Biochemist: This site on the bacterial methionine sulfoxide reductase MsrB mixes exposed aromatic rings with charges of both signs. How does an antibody Fv cover the greasy parts without stranding the charges? Here are the sequences.

Target: MTTPIEKTDAEWKALLAEKGAEPAAFEVTRHAATERPFTGKYEAHWDDGTYHCICCGAKLFESSTKFDAGCGWPSFSQEAVPGAIRNIVDRSHGMVRTENVCANCGAHLGHVFPDGPTETGLRYCMNSASLDFKKK

Starting Fv: VH: EVQLQESGPGLVKPSETLSLTCTVSGFSLSSSDISWVRQPPGKGLEWLGVMHPLDIANYNSVFKSRLTISKDNSKNQVSLKLSSVTAADTAVYYCARLSITKVGLAYWGQGTLVTVSS VL: DIVLTQSPDSLAVSLGERATINCRASESVGSGNYNRLHWFQQKPGQPPKLLIYRASNRDSGIPDRFSGSGSRTDFTLTISSLQAEDVAVYYCHQNSKASWTFGGGTKVEIK

This is the structural model for those sequences.
């Protein structure tokens, strides 16, 4: 396991501004804020391509695993690259709330739930502000 | 088995706050979307709001200034508070759960009648 | 907010005949190829019951005589051969945006 990339808050803000990230991206990725449901640019986005960490560019999801959950956040059934996402469990058994962070840079991405409709049984409920879409 | 049950006082005086609780079982509340919907006698369904996962709520804009939806995951409860009620707020109040596979409100409580009267 | 306009407000249909209910949305309820529009049946004294989800999918246990069609802004619920137990009020519902809405309802009666 490699050590996550570390930058100061000012450095992250500058990087995100250079990439043209949404105003909310800093607070979401570095301070674990959650975007309001139905407001993110990828919630109703269905183009073919890949979703990457907005902070560091690591590949996180493929469009082929995106599904409509109706919850107001983009939802994925499986990560694109094993180990690209690190899980932080913050709830006791039976009421699991598992935070997802980018393994490479520590960006907060969202949460994963064990109630997914596909064979993985997983629903990765991600903030659009943490993601950067790359068209196929 | 998925179950939802509304509870609260059946009578509320004008200008006071209507408070209702939806108690749930058979599913994880923390990952679920729970909506409040009401129906005045003889009238149609009105959507009030929804509690999304991560304790974030969205509200019908007509009611937003008077309405609060809150959640207690440890008690399996979603609460509704509607302030400054009038007779127009007399209705049957329902809670309902979104099915993530159907993307629709597939599970409903039986409803509870709240009458606003002096 | 997306306004859902149902037509007609009420409908009287002979047993065994077709009933058709329309729902028009003021803006698209679509998300890609998905339509976040649903149909509910409600009988007196009962909560609403999901009939059709995402425009055209019958919920479990719903008879084949119920079907839904349409996309984006124009949707139809069809009861191909009305039965006595189908007397109810029918609502369309959208949950495609932050604010969810119901149509005004269509009362179906036997002529």
């Amino acid at each position: 396991m490699t050590t996550p990339i570390e930058k100061t808050d000012a450095e992250w803000k500058a990087l995100l501004a250079e990439k043209g990230a949404e105003p909310a991206a800093f607070e979401v990725t570095r301070h674990a804020a959650t975007e309001r449901p139905f407001t993110g640019k990828y919630e109703a986005h269905w183009d073919d391509g890949t979703y990457h960490c907005i902070c560091c560019g690591a590949k996180l999801f493929e469009s082929s695993t995106k599904f409509d959950a109706g919850c107001g956040w983009p939802s994925f059934s499986q990560e694109a690259v094993p180990g690209a996402i690190r899980n932080i469990v913050d709830r006791s058994h039976g009421m699991v709330r598992t935070e997802n962070v980018c393994a490479n840079c520590g960006a907060h991405l969202g949460h994963v739930f064990p109630d997914g409709p596909t064979e993985t049984g997983l629903r990765y409920c991600m903030n659009s502000a943490s993601l950067d879409f790359k068209k196929k | 088995e998925v179950q939802l049950q509304e509870s609260g006082p059946g009578l509320v005086k004008p200008s006071e706050t209507l408070s209702l609780t939806c108690t749930v079982s058979g599913f994880s509340l923390s990952s679920s979307d729970i909506s409040w919907v009401r129906q005045p006698p003889g009238k149609g369904l009105e959507w009030l709001g929804v509690m999304h996962p991560l304790d974030i709520a969205n509200y019908n804009s007509v009611f937003k200034s008077r309405l609060t939806i809150s959640k207690d995951n440890s008690k399996n409860q979603v609460s509704l508070k509607l302030s400054s009620v009038t007779a127009a707020d007399t209705a049957v109040y329902y809670c309902a759960r979104l099915s993530i596979t159907k993307v629709g409100l597939a599970y409903w409580g039986q409803g509870t009648l709240v009458t606003v009267s002096s | 907010d997306i306004v859902l306009t149902q037509s007609p407000d009420s409908l009287a249909v002979s047993l065994g005949e077709r009933a058709t209910i329309n729902c028009r949305a003021s803006e698209s309820v679509g998300s890609g190829n998905y339509n976040r529009l649903h149909w509910f049946q409600q009988k007196p004294g009962q909560p609403p019951k999901l009939l059709i989800y995402r425009a055209s999918n019958r919920d479990s246990g719903i008879p084949d005589r119920f079907s839904g069609s349409g996309s984006r802004t124009d949707f139809t619920l069809t009861i191909s051969s009305l039965q006595a137990e189908d007397v109810a009020v029918y609502y369309c519902h959208q949950n495609s945006k932050a604010s969810w809405t119901f149509g005004g309802g269509t009362k179906v009666e036997i002529k």

Structural biologist: Every structure and every effect on binding here comes from computation, not experiment. Numbering is sequential along each chain; binder residues carry HC or LC, for heavy or light chain, and all others are the target's. Initially, HC CDR-H2 lies against Pro37, Phe38 and Trp73, while LC CDR-L1 meets Glu43, Trp46 and Asp68. The best design so far is the reference, beginning with this one.

Biochemist: What happens with HC Ile100→Val and LC Arg36→Asp?

Structural biologist: They are predicted to impair binding greatly, and no reliable pose emerges. In the reference, HC Ile100 in CDR-H3 rests against Arg123, and LC Arg36 in CDR-L1 forms salt bridges with Glu43 and Asp68. Aspartate would probably repel those acids, though the shorter valine may also contribute.

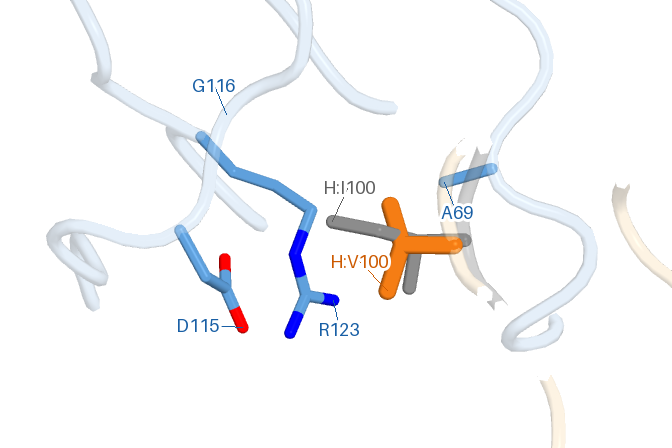
HC Ile100→Val overlaid on the reference pose near Ala69 and Arg123, with the old side chain gray, the new one orange and target residues blue. In every panel, a dashed line is a polar contact in that particular model; the text follows the consensus of the predictions, so the two can differ.

Biochemist: How about HC Leu54→Thr, HC Ile56→Leu and LC Arg36→Tyr?

Structural biologist: Predicted binding is severely impaired, again without a trustworthy pose. In CDR-H2 of the reference, HC Leu54 contacts His111, and HC Ile56 covers Thr34, Pro37 and Trp73. Reshaping them could loosen that fit, and tyrosine cannot supply the charge of LC Arg36.

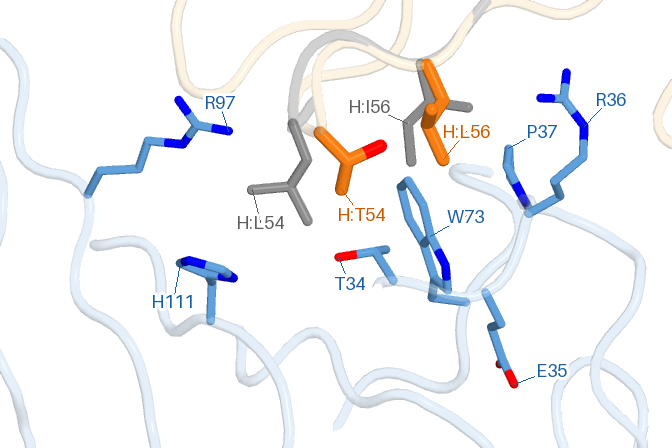
HC Ile56→Leu and HC Leu54→Thr overlaid on the reference pose near Thr34, Pro37, Trp73 and His111.

Biochemist: And HC Ser30→Trp, HC Ile56→Phe and LC Trp100→Phe?

Structural biologist: These are predicted to improve binding, making this the reference. HC Ser30 in CDR-H1 only grazed Met95 and Phe113; tryptophan lies against both, plus Arg97 and His111. HC Phe56 keeps the isoleucine's partners and adds Arg36. In CDR-L3, LC Phe100 settles against Phe38, which tryptophan only brushed. Broader packing plausibly outweighs the lost hydrogen bond from HC Ser31 to Asp115.

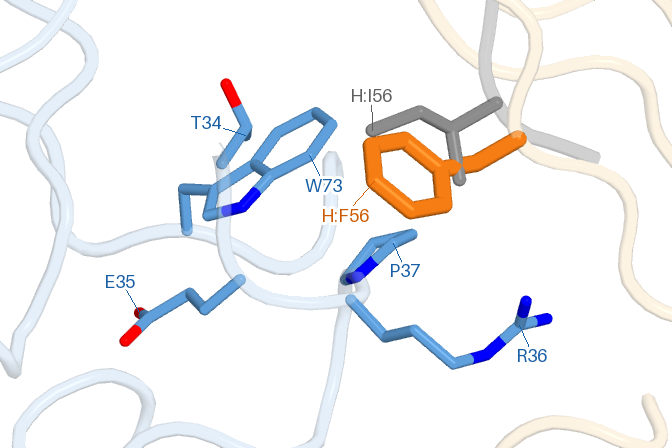
HC Ile56→Phe beside Thr34, Arg36, Pro37 and Trp73.

Biochemist: What of HC Ser31→Asn, HC Ile100→Phe, LC Ser31→Asp and LC Arg36→Leu?

Structural biologist: The prediction is a large impairment of binding, with the pose uncertain. Previously, HC Ser31 touched Phe113 and made a backbone hydrogen bond with Arg123, HC Ile100 met Ala69 and Arg123, and LC Ser31 hydrogen-bonded to Trp46. Removing the LC cation while adding an acid near an acidic patch is a likely cause, though not an isolated one.

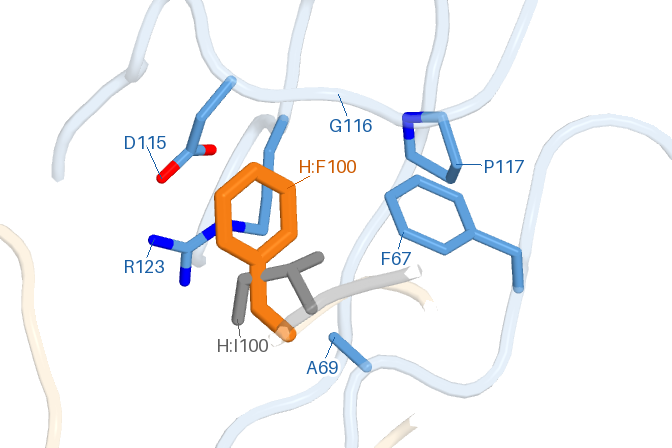
HC Ile100→Phe overlaid on the reference pose near Phe67, Ala69 and Arg123.

Biochemist: Suppose we take HC Ser31→Val, HC Phe56→Tyr and LC Ser31→Arg.

Structural biologist: That is expected to impair binding badly, and the complex cannot be modelled with confidence. Arginine may be too bulky where LC Ser31 bonds to Trp46. Valine removes a hydroxyl beside Phe113, and tyrosine adds one to the ring covering Pro37 and Trp73. Any of these could matter.

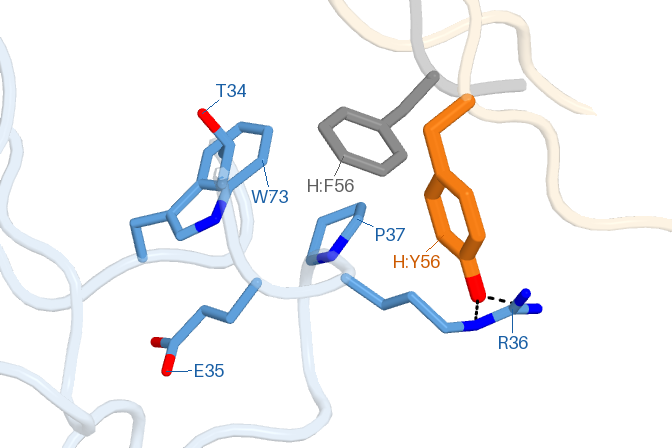
HC Phe56→Tyr beside Thr34, Arg36, Pro37 and Trp73.

Biochemist: What do LC Gly32→Leu and LC Phe100→Tyr do?

Structural biologist: They are predicted to impair binding sharply, leaving no dependable pose. LC Gly32 only skims Trp46, but glycine may allow a loop shape that leucine resists. Alternatively, the added hydroxyl may fit poorly where LC Phe100 meets Phe38.

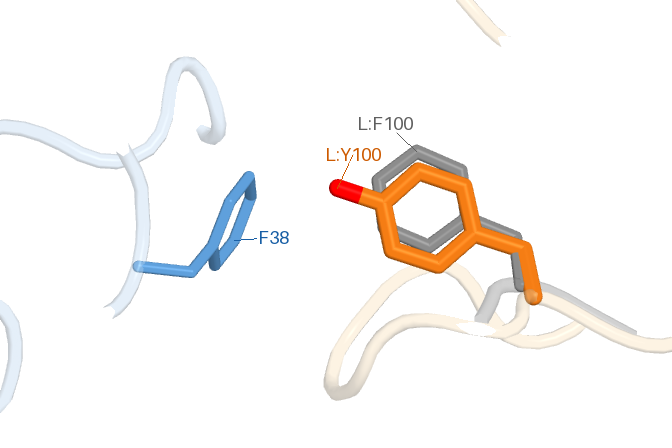
LC Phe100→Tyr overlaid on the reference pose near Phe38.

Biochemist: And HC Ser31→Val with LC Phe100→Val?

Structural biologist: This pair is predicted to impair binding. HC Val31 still touches Phe113 but lacks the backbone bond to Arg123, and LC Val100 seems too short to reach Phe38. HC Trp30 also slips off His111 and Phe113, and HC Leu54 off His111. New contacts at His93 and Pro117 apparently do not compensate.

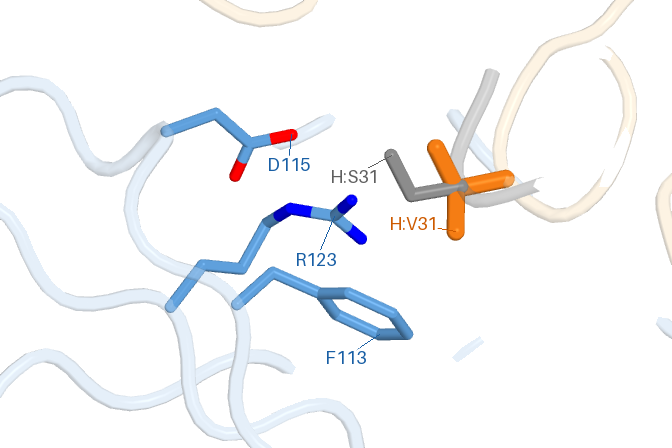
HC Ser31→Val beside Phe113, Asp115 and Arg123.

Biochemist: How does HC Ile100→Arg fare alongside LC Arg36→Val?

Structural biologist: Modelled binding is greatly impaired, with no credible pose. Both replacements look electrostatically awkward: one puts a cation where isoleucine lay against Ala69 and Arg123, and the other takes the cation away from Glu43 and Asp68.

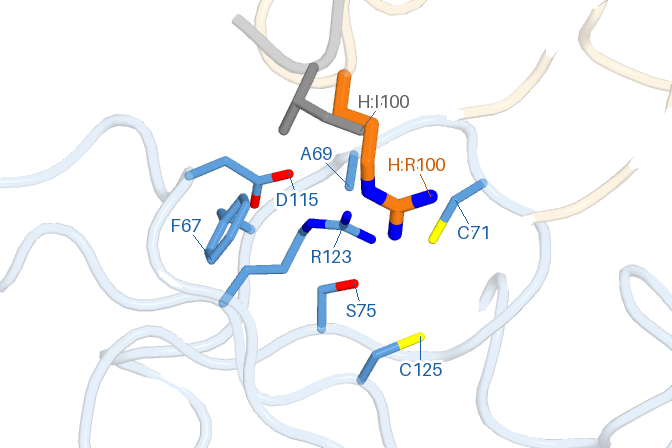
HC Ile100→Arg overlaid on the reference pose near Ala69, Asp115 and Arg123.

Biochemist: What about HC Asn58→Asp and LC Tyr34→His?

Structural biologist: Together they are predicted to improve binding, and the design becomes the reference. In CDR-H2, the HC Asn58 hydrogen bond to the target's Arg36 becomes a salt bridge, plausibly a gain from similar shape with complementary charge. LC His34 keeps the tyrosine's contacts with Trp46 and Asp68. Nearby, LC Ser31 trades its backbone bond to Trp46 for a bond to the Ala44 backbone.

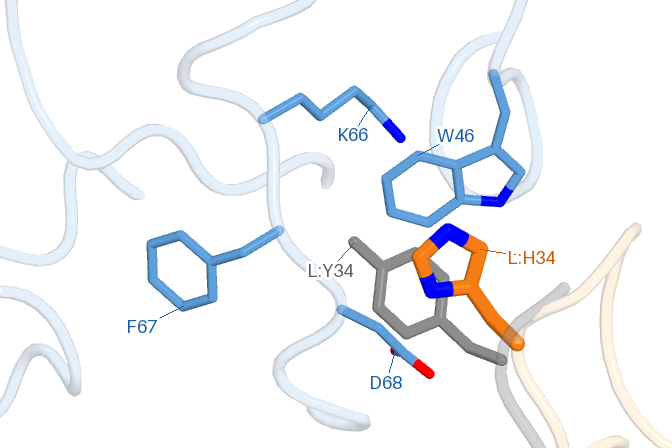
LC Tyr34→His beside Trp46 and Asp68.

Biochemist: Then HC His52→Met, HC Ala57→Gln, LC Ser31→Ile and LC Arg36→Tyr?

Structural biologist: A large impairment of binding is predicted, and the pose is unresolved. In CDR-H2 of the reference, HC His52 lies on Pro37 and Phe38, and HC Ala57 bonds through its backbone to the target's Arg36. The LC replacements remove both the hydroxyl facing Ala44 and the salt-bridging charge, so several causes are possible.

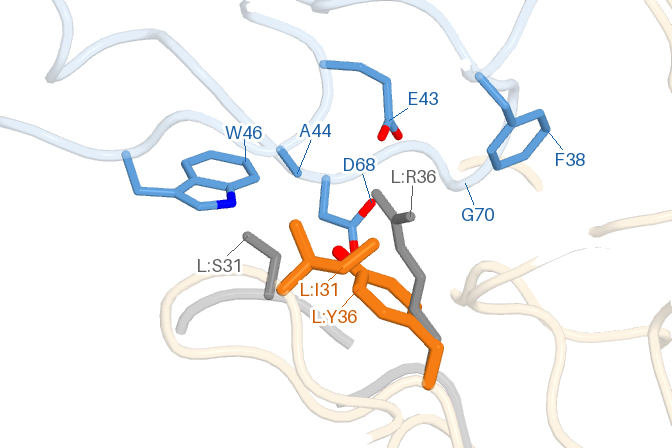
LC Arg36→Tyr and LC Ser31→Ile overlaid on the reference pose near Glu43, Ala44, Trp46 and Asp68.

Biochemist: What follows from LC Ser31→Val and LC His34→Tyr?

Structural biologist: They are expected to impair binding. LC Val31 touches Trp46 but gives up the serine's hydrogen bond to Ala44, while the restored LC Tyr34 contacts Asp68 but not Trp46. This edge appears to favor a small hydrogen-bonding residue, though the effects cannot be separated.

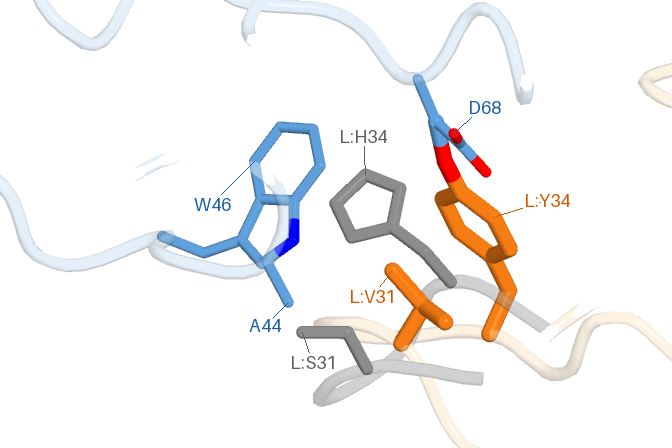
LC His34→Tyr and LC Ser31→Val beside Ala44, Trp46 and Asp68.

Biochemist: Consider HC Ser31→Asn, HC Pro53→His, HC Leu54→Met and LC Ala98→Pro.

Structural biologist: The set is predicted to improve binding and is carried forward as the reference. HC Asn31 keeps the serine's contacts and adds a hydrogen bond to Asp115. In CDR-H2, HC His53 extends from Trp73 to Cys71 and Phe113, and flexible HC Met54 adds Trp73 to Thr34 and His111. LC Pro98 in CDR-L3 reaches Phe38, where alanine had no stable contact, and LC Ser31 regains its backbone bond to Trp46. The credit is collective, but HC Asn31 was probably not what sank its earlier design.

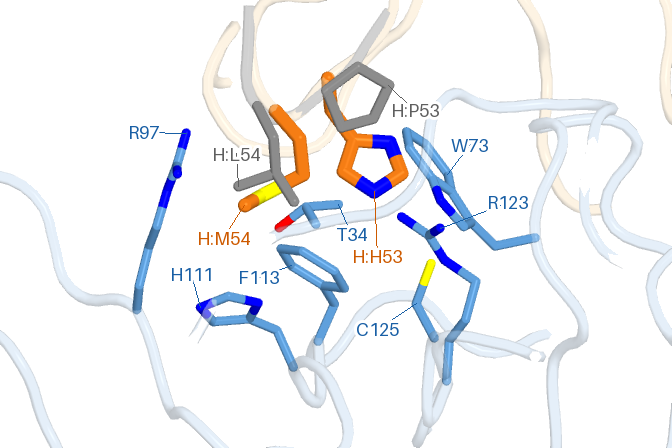
HC Pro53→His and HC Leu54→Met beside Thr34, Trp73, His111 and Phe113.

Biochemist: What about HC His52→Tyr, HC Asp58→Phe, LC Asn35→Ser and LC Pro98→Leu?

Structural biologist: Predicted binding is heavily impaired. HC Tyr52 adds Cys71, and HC Phe58 lies against Arg36 and Pro37, but the salt bridge disappears, as do the backbone bonds from HC Ala57 to Arg36 and LC Ser31 to Trp46. LC Leu98 still touches Phe38, and LC position 35 stays clear of the target. Extra packing seems a poor exchange for those polar links.

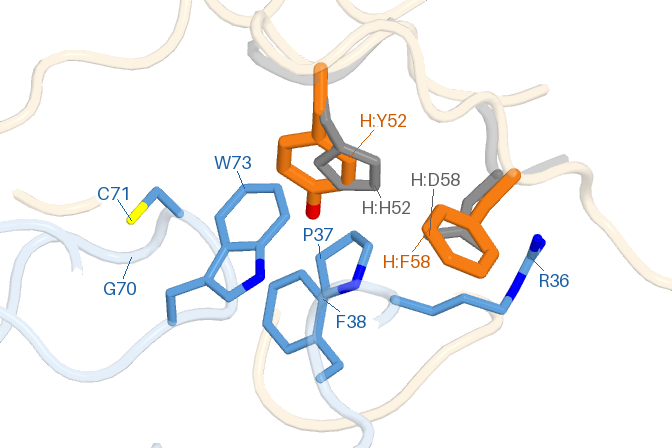
HC His52→Tyr and HC Asp58→Phe beside Arg36, Pro37, Phe38 and Cys71.

Biochemist: And HC Ala57→Val, HC Ile100→Leu and LC Phe100→Ile?

Structural biologist: These are predicted to impair binding. The HC replacements preserve their contacts with Arg36, Ala69 and Arg123, but LC Ile100 loses Phe38, as valine did, suggesting that a ring's reach matters. HC His53 also leaves Phe113, and LC Ser31 loses its hydrogen bonds to Trp46.

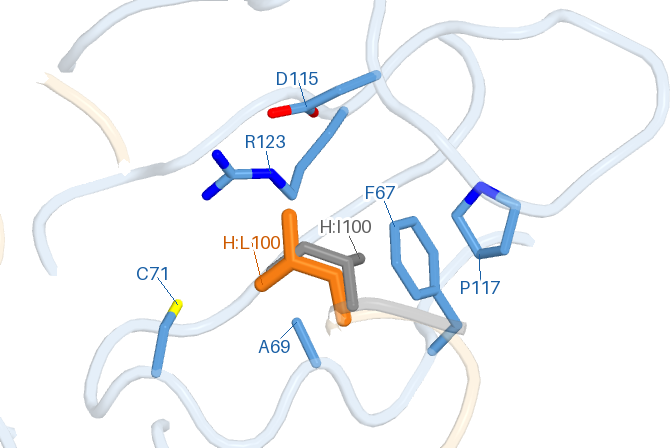
HC Ile100→Leu beside Phe67, Ala69 and Arg123.

Biochemist: How do HC His52→Trp and LC Arg36→Asp turn out?

Structural biologist: They are computed to impair binding strongly. HC Trp52 adds Cys71 and Trp73 to Pro37 and Phe38, yet LC Asp36 sits close to Asp68, replacing salt bridges with likely repulsion. LC Ser31 also loses its contact with Ala44 and its backbone bond to Trp46.

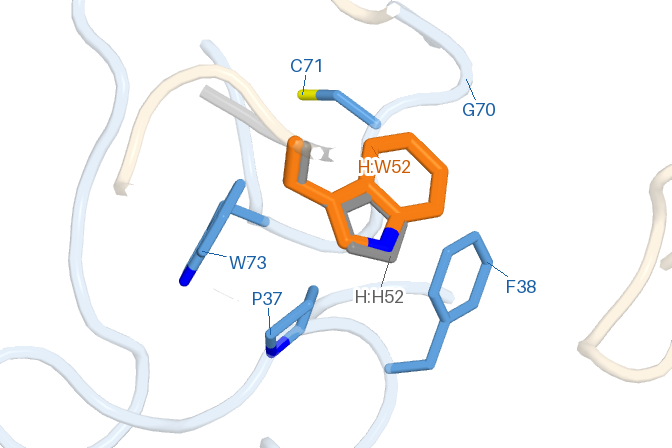
HC His52→Trp beside Pro37, Phe38, Cys71 and Trp73.

Biochemist: What of HC Asn31→Thr, HC Asp58→Ser, LC Gly32→Glu and LC Arg36→Gly?

Structural biologist: Binding is predicted to be much impaired. HC Thr31 keeps Phe113 and Arg123 but loses Asp115, and HC Ser58 scarcely reaches the target's Arg36. Neither new LC residue holds a contact, and LC Ser31 no longer bonds to Trp46. Losing salt bridges on both chains probably accounts for much of this.

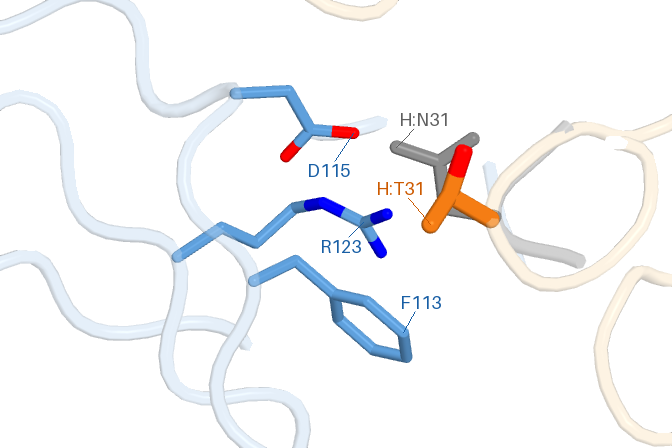
HC Asn31→Thr beside Phe113, Asp115 and Arg123.

Biochemist: And HC Asp33→Gly with HC His52→Arg?

Structural biologist: They are predicted to impair binding markedly. HC Asp33 in CDR-H1 only brushed Cys71, and glycine makes no stable contact. HC Arg52 keeps Phe38 but loses Pro37, while HC His53 leaves Cys71 and HC Met54 leaves Trp73. A long, charged side chain may unsettle this aromatic patch, or the aspartate may have supported the loops.

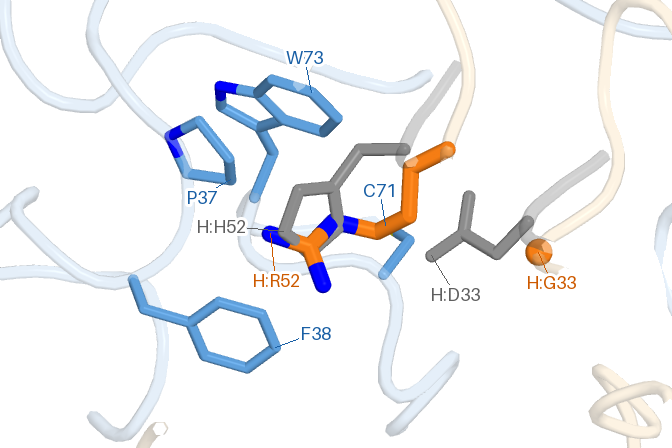
HC His52→Arg and HC Asp33→Gly beside Pro37, Phe38, Cys71 and Trp73.

Biochemist: Which design is best overall?

Structural biologist: The current reference, with HC Trp30, Asn31, His53, Met54, Phe56 and Asp58, and LC His34, Pro98 and Phe100. It is predicted to improve binding greatly over the start, and its interface is modelled with confidence.

Its sequence: VH: EVQLQESGPGLVKPSETLSLTCTVSGFSLWNSDISWVRQPPGKGLEWLGVMHHMDFADYNSVFKSRLTISKDNSKNQVSLKLSSVTAADTAVYYCARLSITKVGLAYWGQGTLVTVSS VL: DIVLTQSPDSLAVSLGERATINCRASESVGSGNHNRLHWFQQKPGQPPKLLIYRASNRDSGIPDRFSGSGSRTDFTLTISSLQAEDVAVYYCHQNSKPSFTFGGGTKVEIK

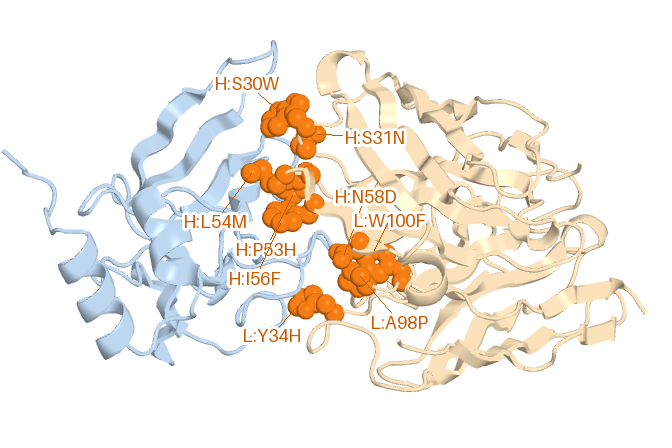
The whole final complex, with the target pale blue, the binder pale orange and side chains that differ from the start as orange spheres.

Biochemist: So what does this target want from a binder?

Structural biologist: The predictions favor broad packing flanked by matched charges. For packing, they favor large rings at HC 30, against Met95, Arg97 and Phe113, and at HC 56, against Pro37 and Trp73. Histidines at HC 52 and 53 and methionine at HC 54 fill the surface between. LC Pro98 and LC Phe100 cover Phe38, and HC Ile100 meets Ala69 and Arg123.

On the polar side, they favor arginine at LC 36 for Glu43 and Asp68, aspartate at HC 58 for the target's Arg36, and asparagine at HC 31 for Asp115. Small, hydrogen-bonding LC Ser31 and compact LC His34 suit Trp46.

Replacements always came in groups, so single-position lessons remain inferences. Still, the predictions argue against removing either salt-bridging charge, replacing HC His52, HC Ile100 or LC Ser31, putting an aliphatic side chain at LC 100, or adding bulk at the expense of polar contacts.